# Minibinder design against a Chloroflexota DUF1269 protein

The target is a DUF1269 domain-containing family protein from Chloroflexota.

Target sequence: MTYGPIDMVVLEFENIKLTGEILPALLDLAEKKIVKVMDLVVIQKYEDGEHEALEMEQLDEDLIAVFDPLDIEISGIVQVEDIEHIAEAMEDNTTVAVLLFENLWAVQFKEAVLKADGRLLHQERIPHEVIEETLEIFAREEGA

Starting binder sequence: QKYFKAEDILTMHPMIFEFKDGNALAIGMAINKKGEAVAVIEPYKSKEVSSPEDIRRVTNRLILKIQ

Folding the sequences together gives this model.
Amino acid sequence: MTYGPIDMVVLEFENIKLTGEILPALLDLAEKKIVKVMDLVVIQKYEDGEHEALEMEQLDEDLIAVFDPLDIEISGIVQVEDIEHIAEAMEDNTTVAVLLFENLWAVQFKEAVLKADGRLLHQERIPHEVIEETLEIFAREEGA
Amino acid sequence: QKYFKAEDILTMHPMIFEFKDGNALAIGMAINKKGEAVAVIEPYKSKEVSSPEDIRRVTNRLILKIQ
Repeated sequence: MTYGPIDMVVLEFENIKLTGEILPALLDLAEKKIVKVMDLVVIQKYEDGEHEALEMEQLDEDLIAVFDPLDIEISGIVQVEDIEHIAEAMEDNTTVAVLLFENLWAVQFKEAVLKADGRLLHQERIPHEVIEETLEIFAREEGA
Repeated sequence: QKYFKAEDILTMHPMIFEFKDGNALAIGMAINKKGEAVAVIEPYKSKEVSSPEDIRRVTNRLILKIQ
């Protein structure tokens, strides 16, 4: 059994409502089988700093309508420790959606490479901080 | 353990493959904070991806192309 790389994306509700673009784009990727949504957890952080992972029944209709087309099976891959770490970084009185998705394009591409007698040399996940640092370094070198 | 706020959703997943004919292929896909998927593919020779330093150089090139 082969899995693609797993991503965790944390979406604040203001971003979801403001753009309306992120989740339709993810749905399009899922319909094209580029990604597969594997888990969804909604975290509410209250004014007193307490947090709660919400069940689907606790979400309002607007949120359910956003996530329902993704056809997510709630699998519990996001652990309590992950929820606690995310909640520590959240501002009070906010709500976030935590989405896990598998990069299926990587599975299909790996299979095509193996059919061509290729082999995987290297695979990694590069977080945004490293991407930003790399871009800054290269911008300085290009400008010099 | 990478936990993102919405502004931090840009990541990239590089993969490098080698073929018996001495060619290699680097591919990366990212999903940015706007929810857009971007993919880049770059051909190389096996000798250009043979060391950890070569792999870092190739990975950096993928980062430059993904934006």

Every structure described here, and every gain, loss or lack of effect, is computed rather than measured.

## 1. His13Asp/Leu25Phe

His13Asp/Leu25Phe is predicted to be deleterious, so the starting sequence remains the working design. His13, in the binder's first strand, hydrogen-bonds to target Asp7 and lies against target Pro5 and Arg125. Leu25, in its second strand, has no consistent target contact. The variant cannot be placed reliably on the target. An aspartate facing target Asp7 could be repelled, but the effects of the two changes cannot be separated.

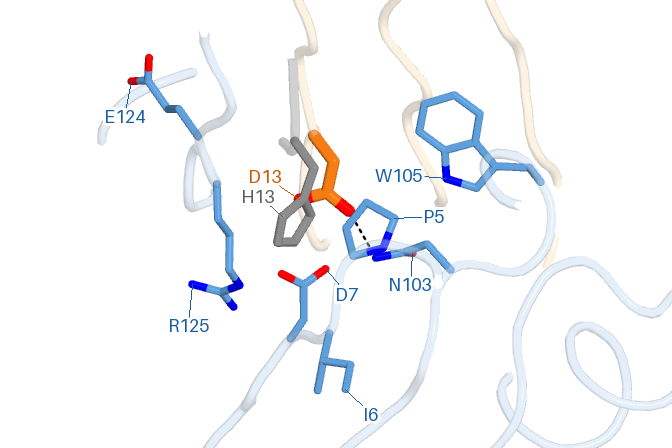
His13Asp near target Pro5, Asp7 and Arg125, with the old side chain in gray, the new one in orange and target residues in blue. The close-ups each come from a single predicted structure, whose polar contacts are dashed; a bond that most other predictions lack is treated as absent in the text.

## 2. Lys34Trp

Lys34Trp is predicted to be neutral and is not kept. The lysine, in a binder loop, only grazes target Glu21, and the tryptophan similarly grazes target Ala25. Some contacts elsewhere disappear, including the hydrogen bond from binder Thr11 to target Asp7. The large ring apparently finds little surface to bury here.

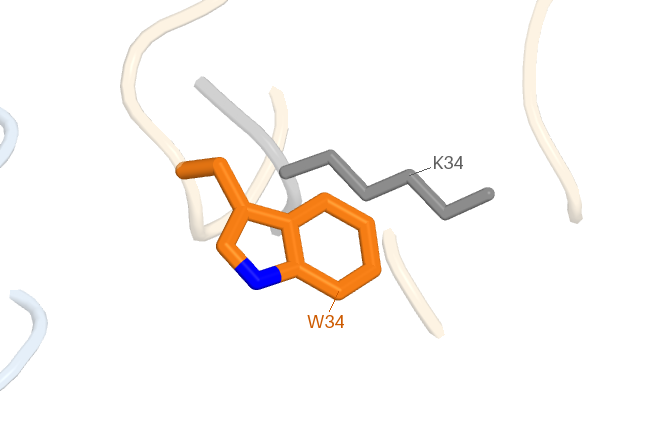
Lys34Trp with the old binder laid onto the new pose and no target residue close enough to draw.

## 3. Phe17Glu

Phe17Glu is predicted to weaken binding and is dropped. Phe17 projects from the binder's first strand against target Lys110, Val113 and Leu120. No dependable complex emerges with glutamate. The likely cost is that a charged group, which prefers water, replaces an aromatic ring on a largely hydrophobic patch.

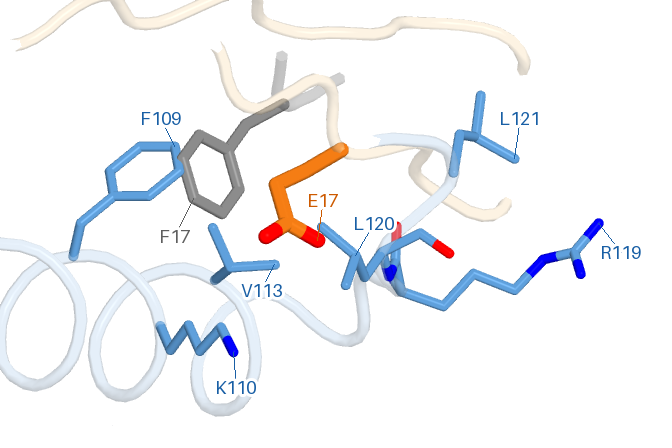
Phe17Glu with target Phe109, Lys110, Val113 and Leu120.

## 4. Ile27Leu

With Ile27Leu, the design is about as likely to bind as before, by the model, and isoleucine stays. From the binder's second strand, either side chain rests against target Trp105 and Phe109. These aromatic rings seem to accept either branching pattern in a hydrophobic side chain of this size.

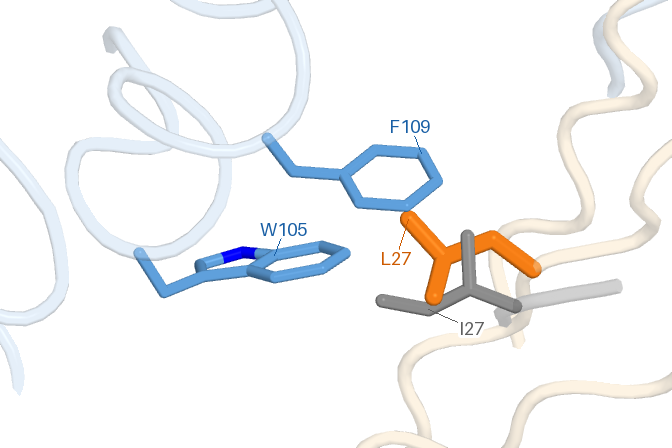
Ile27Leu beside target Trp105 and Phe109.

## 5. Phe4Arg/Ile16Val

Phe4Arg/Ile16Val is computed to be neutral and is not carried forward. Binder loop residue Phe4 only brushes target Val10, and arginine finds no lasting partner. In the binder's first strand, Val16 keeps the packing and backbone hydrogen bonds that isoleucine makes with target Leu121 and His122, plausibly because both residues suit a strand. Nearby, binder His13 trades packing against target Asp7 for target Trp105.

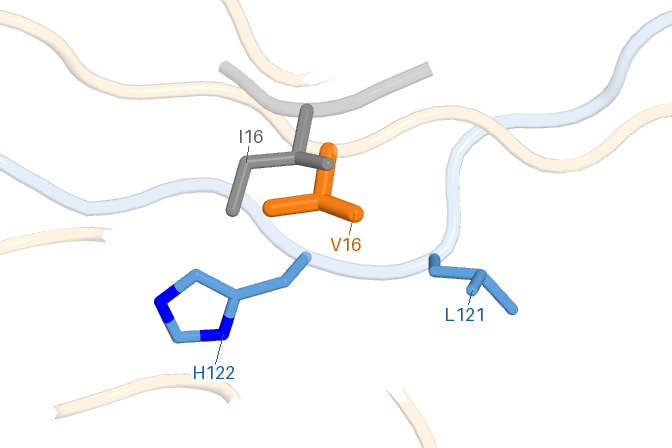
Ile16Val beside target Leu121 and His122.

## 6. Leu64Lys

Leu64Lys leaves predicted binding essentially unchanged, and the working design keeps leucine. Both residues reach from the binder's helix to target Phe138, and lysine adds a salt bridge to target Glu142. Meanwhile, binder Ile27 loses contact with target Trp105, and binder Asn60 with target Thr134. These losses may offset the salt bridge, or the ion pair may be worth little in competition with water.

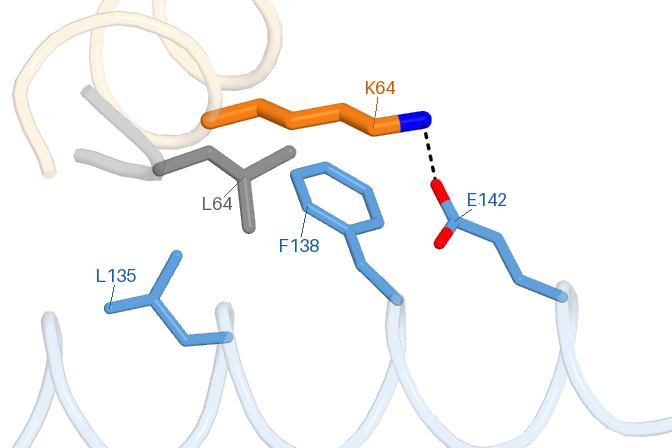
Leu64Lys with target Leu135, Phe138 and Glu142.

## 7. Lys20Arg

Lys20Arg is predicted to destabilize the complex and is discarded. Lys20, in the loop after the binder's first strand, makes only glancing contact with target Asp117. Arginine preserves the charge, yet the variant has no well-defined position on the target. The contacts do not explain this result.

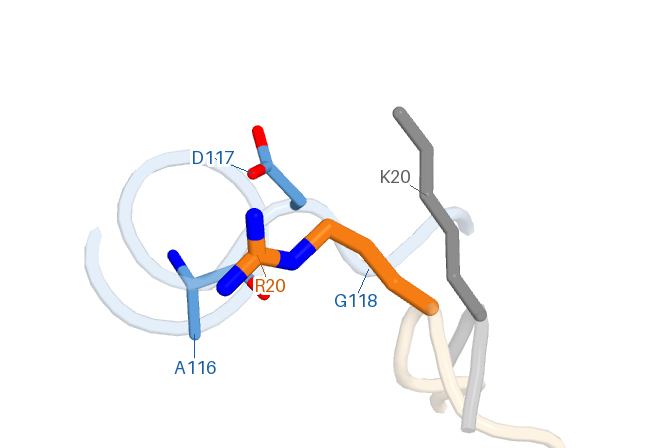
Lys20Arg laid onto the earlier design's pose, near target Ala116, Asp117 and Gly118.

## 8. Met15Leu/Arg61Lys

The predicted effect of Met15Leu/Arg61Lys is neutral, and neither change is kept. Met15, in the binder's first strand, contacts target Trp105, Ala106, Lys110 and Gln123. Leucine retains target Gln123 and exchanges the rest for target Pro5 and Leu120, which suggests a roughly even trade in packing. Position 61 of the binder's helix has no persistent target contact with either residue.

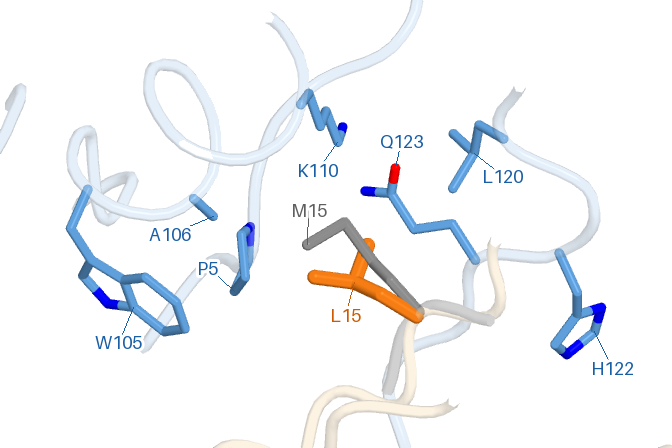
Met15Leu among target Pro5, Trp105, Ala106, Lys110, Leu120 and Gln123.

## 9. Pro14Glu

Pro14Glu is predicted to strengthen binding greatly, and this variant becomes the working design. Pro14, in the binder's first strand, lies against target Glu124 and Ile126 and forms a backbone hydrogen bond with that glutamate. Binder Glu14 keeps the backbone pairing and the contact with target Ile126, while adding packing and a hydrogen bond to target His122. Binder Met12 and His13 gain packing against target Ile126 and Trp105, respectively, though binder Leu10 loses its backbone bond to target His128.

Proline lacks an amide hydrogen and fits poorly within a strand, so its removal may matter as much as the new hydrogen bond. The gain comes despite the like charge of nearby target Glu124.

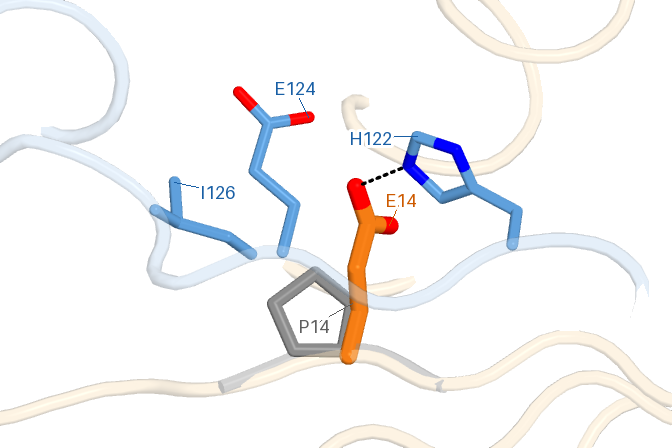
Pro14Glu with target His122, Glu124 and Ile126.

## 10. Ile27Gly

Ile27Gly is computed to be highly unfavorable and is rejected. In the working design, binder Ile27 contacts target Phe109, whereas the glycine variant yields no trustworthy arrangement of the two chains. Given that leucine is tolerated in variant 4, this position probably needs hydrophobic bulk. Glycine's flexibility may also loosen the binder's second strand.

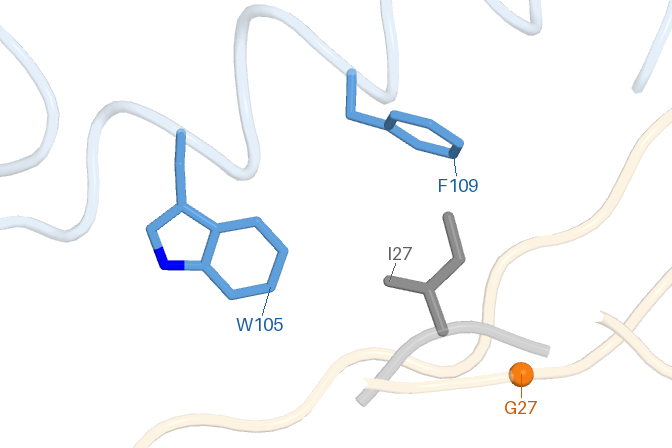
Ile27Gly laid onto the earlier design's pose, beside target Trp105 and Phe109.

## 11. Gly35Leu/Ile55Tyr

Gly35Leu/Ile55Tyr is predicted to stabilize the complex substantially, and both changes join Pro14Glu in the working design. Gly35, in the binder's third strand, only skims target Ile22, Ala25 and Leu29. Leucine settles against target Leu11, Ala25 and Leu26, and binder Ala37 gains contact with target Ile34. In the binder's helix, Ile55 rests on target His122, while tyrosine just brushes target Leu121.

Covering a hydrophobic patch with binder Leu35 is the more apparent explanation, but neither change is tested alone.

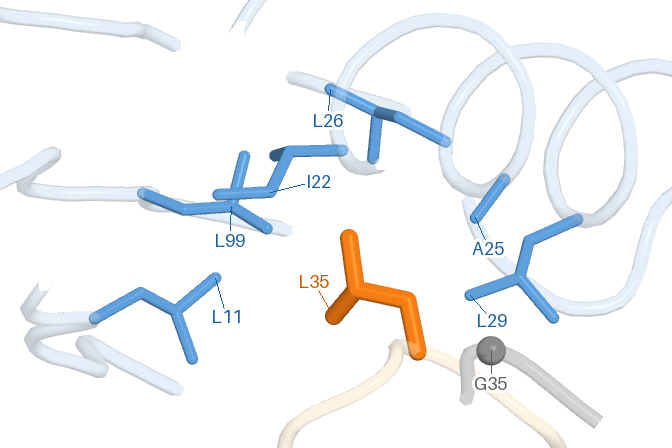
Gly35Leu among target Leu11, Ile22, Ala25, Leu26 and Leu29.

## 12. Thr11Tyr

Thr11Tyr makes the design less likely to bind, by the model, so threonine stays. Thr11, in the binder's first strand, sits against target Asp7. Tyrosine keeps that contact, adds a hydrogen bond to it and reaches target Arg125. Binder Ile9 and Leu10 also gain hydrogen bonds to target His128.

However, binder Leu10, Met12 and Glu14 lose their packing against target Val9, Ile131 and Ile126, respectively. The added polar contacts may not repay the lost hydrophobic ones.

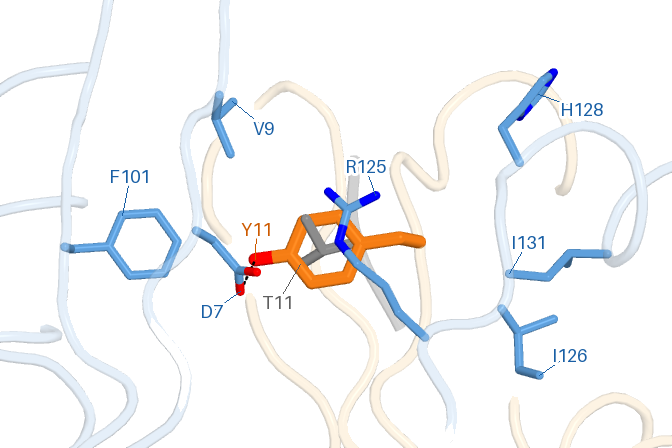
Thr11Tyr with target Asp7, Val9, Arg125, Ile126, His128 and Ile131.

## 13. Phe19Ala/Gln67Met

Phe19Ala/Gln67Met is predicted to be strongly deleterious, and the working design stands. Phe19 ends the binder's first strand and covers target Val113 and Gly118, while the binder's terminal Gln67 meets target Leu135 and Phe138. The variant's placement is too uncertain to assign contacts. Losing the aromatic ring is a plausible cause, although the methionine could contribute.

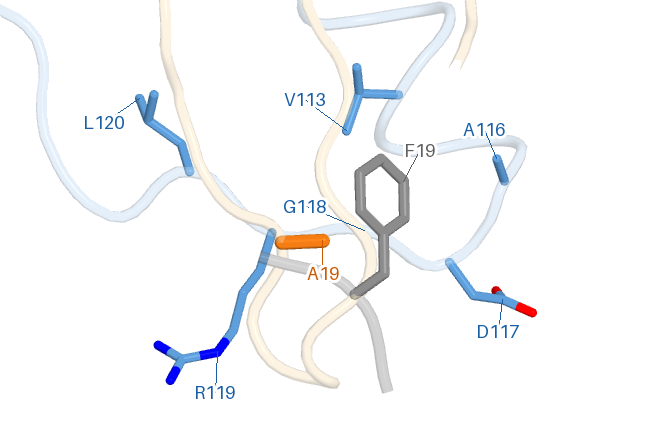
Phe19Ala laid onto the earlier design's pose, near target Val113, Ala116 and Gly118.

## 14. Phe17Tyr/Leu35Lys

Binding is predicted to weaken sharply with Phe17Tyr/Leu35Lys, which is not adopted. Binder Tyr17 still meets target Val113 and Leu120 but swaps target Lys110 for Arg119. Binder Lys35 retains target Ala25 and loses target Leu11 and Leu26. The whole binder shifts, taking its Leu10 off target Val9 and Leu11 and bringing its Asp8 near the like charge of target Glu129. Both changes bring polar groups to hydrophobic surfaces, so either or both could be responsible.

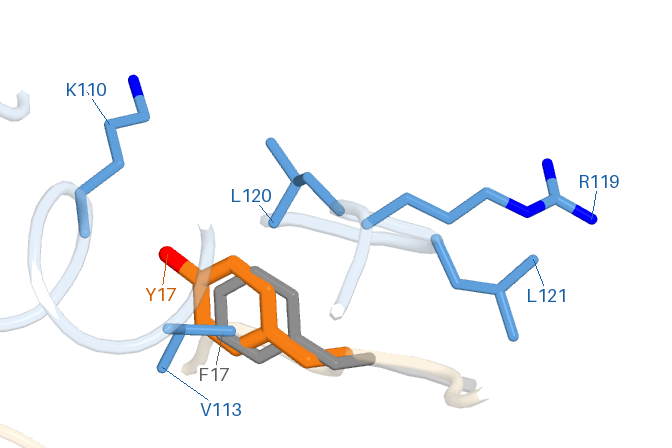
Phe17Tyr near target Lys110, Val113, Arg119 and Leu120, with the old binder laid onto the new pose.

## 15. Gln67Leu

Gln67Leu is predicted to be beneficial and enters the working design. At the binder's C terminus, glutamine contacts target Leu135 and Phe138, whereas leucine contacts only the former. Binder Lys20, Tyr55 and Thr59 gain packing against target Asp117, His122 and Ile126, respectively, while other contacts lapse, including that of binder Ile63 with target Leu135. A nonpolar side chain may better suit this face of the target helix, but the contacts give no clear-cut explanation.

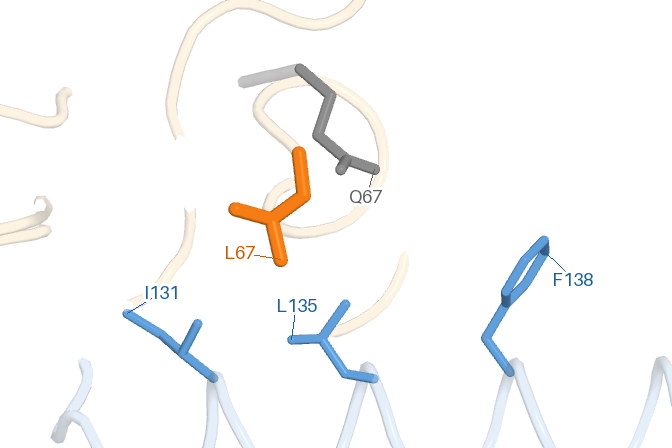
Gln67Leu with target Ile131, Leu135 and Phe138.

## 16. Lys34Ile

Lys34Ile is predicted to destabilize the complex severely and is not kept. Binder Lys34 has only marginal contact with target Ala25, yet the variant cannot be positioned with any certainty, so the contacts do not account for the loss. Tryptophan is neutral here in variant 2, which argues against a simple need for charge. The loop may tolerate a β-branched residue poorly, or may be less forgiving now that leucine replaces the neighboring glycine.

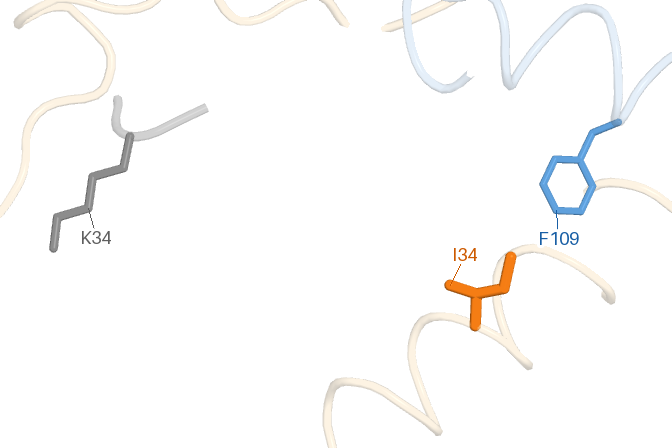
Lys34Ile laid onto the earlier design's pose, with target Phe109.

## Resulting design

The best design overall is variant 15, which carries Pro14Glu/Gly35Leu/Ile55Tyr/Gln67Leu. By the model, it is far more likely to bind than the starting design.

Final binder sequence: QKYFKAEDILTMHEMIFEFKDGNALAIGMAINKKLEAVAVIEPYKSKEVSSPEDYRRVTNRLILKIL

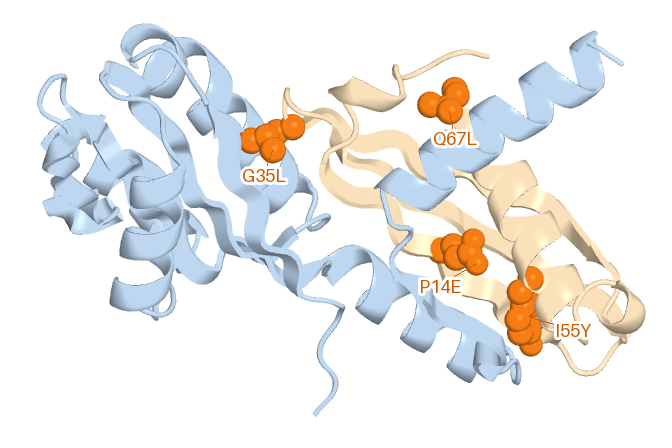
The whole final complex, with the target in pale blue, the binder in pale orange and the side chains that differ from the start as orange spheres.

## What the predictions favor

The modelled interface centers on binder residues 10 to 19, a strand whose backbone pairs with the target between Arg119 and Ile126. The predictions favor glutamate over proline at binder position 14, beside target His122. They also support keeping binder Thr11 and His13 next to target Asp7, and binder Phe17 and Phe19 on the hydrophobic surface around target Val113. Binder position 15 accepts methionine or leucine, and position 16 isoleucine or valine. Binder Glu18 forms a salt bridge with target Arg119, though its importance is untested.

Beyond this strand, the predictions favor aliphatic side chains on the binder: isoleucine or leucine at 27 against target Phe109, leucine at 35 against target Leu11, Ala25 and Leu26, and leucine at 67 against target Leu135. The evidence for binder positions 13, 15, 16, 19 and 35 comes only from paired changes, and the gain with Leu35 is shared with Tyr55.

The changes to avoid, by the model, are those that strip hydrophobic bulk from these sites, put charged or polar groups on the target's hydrophobic patches, or set an acid against target Asp7. An extra hydrogen bond or salt bridge is no assurance of improvement when packing is lost elsewhere. Binder loops also need care, since arginine at 20 and isoleucine at 34 are computed to be unfavorable even though the lysines they replace have little contact with the target.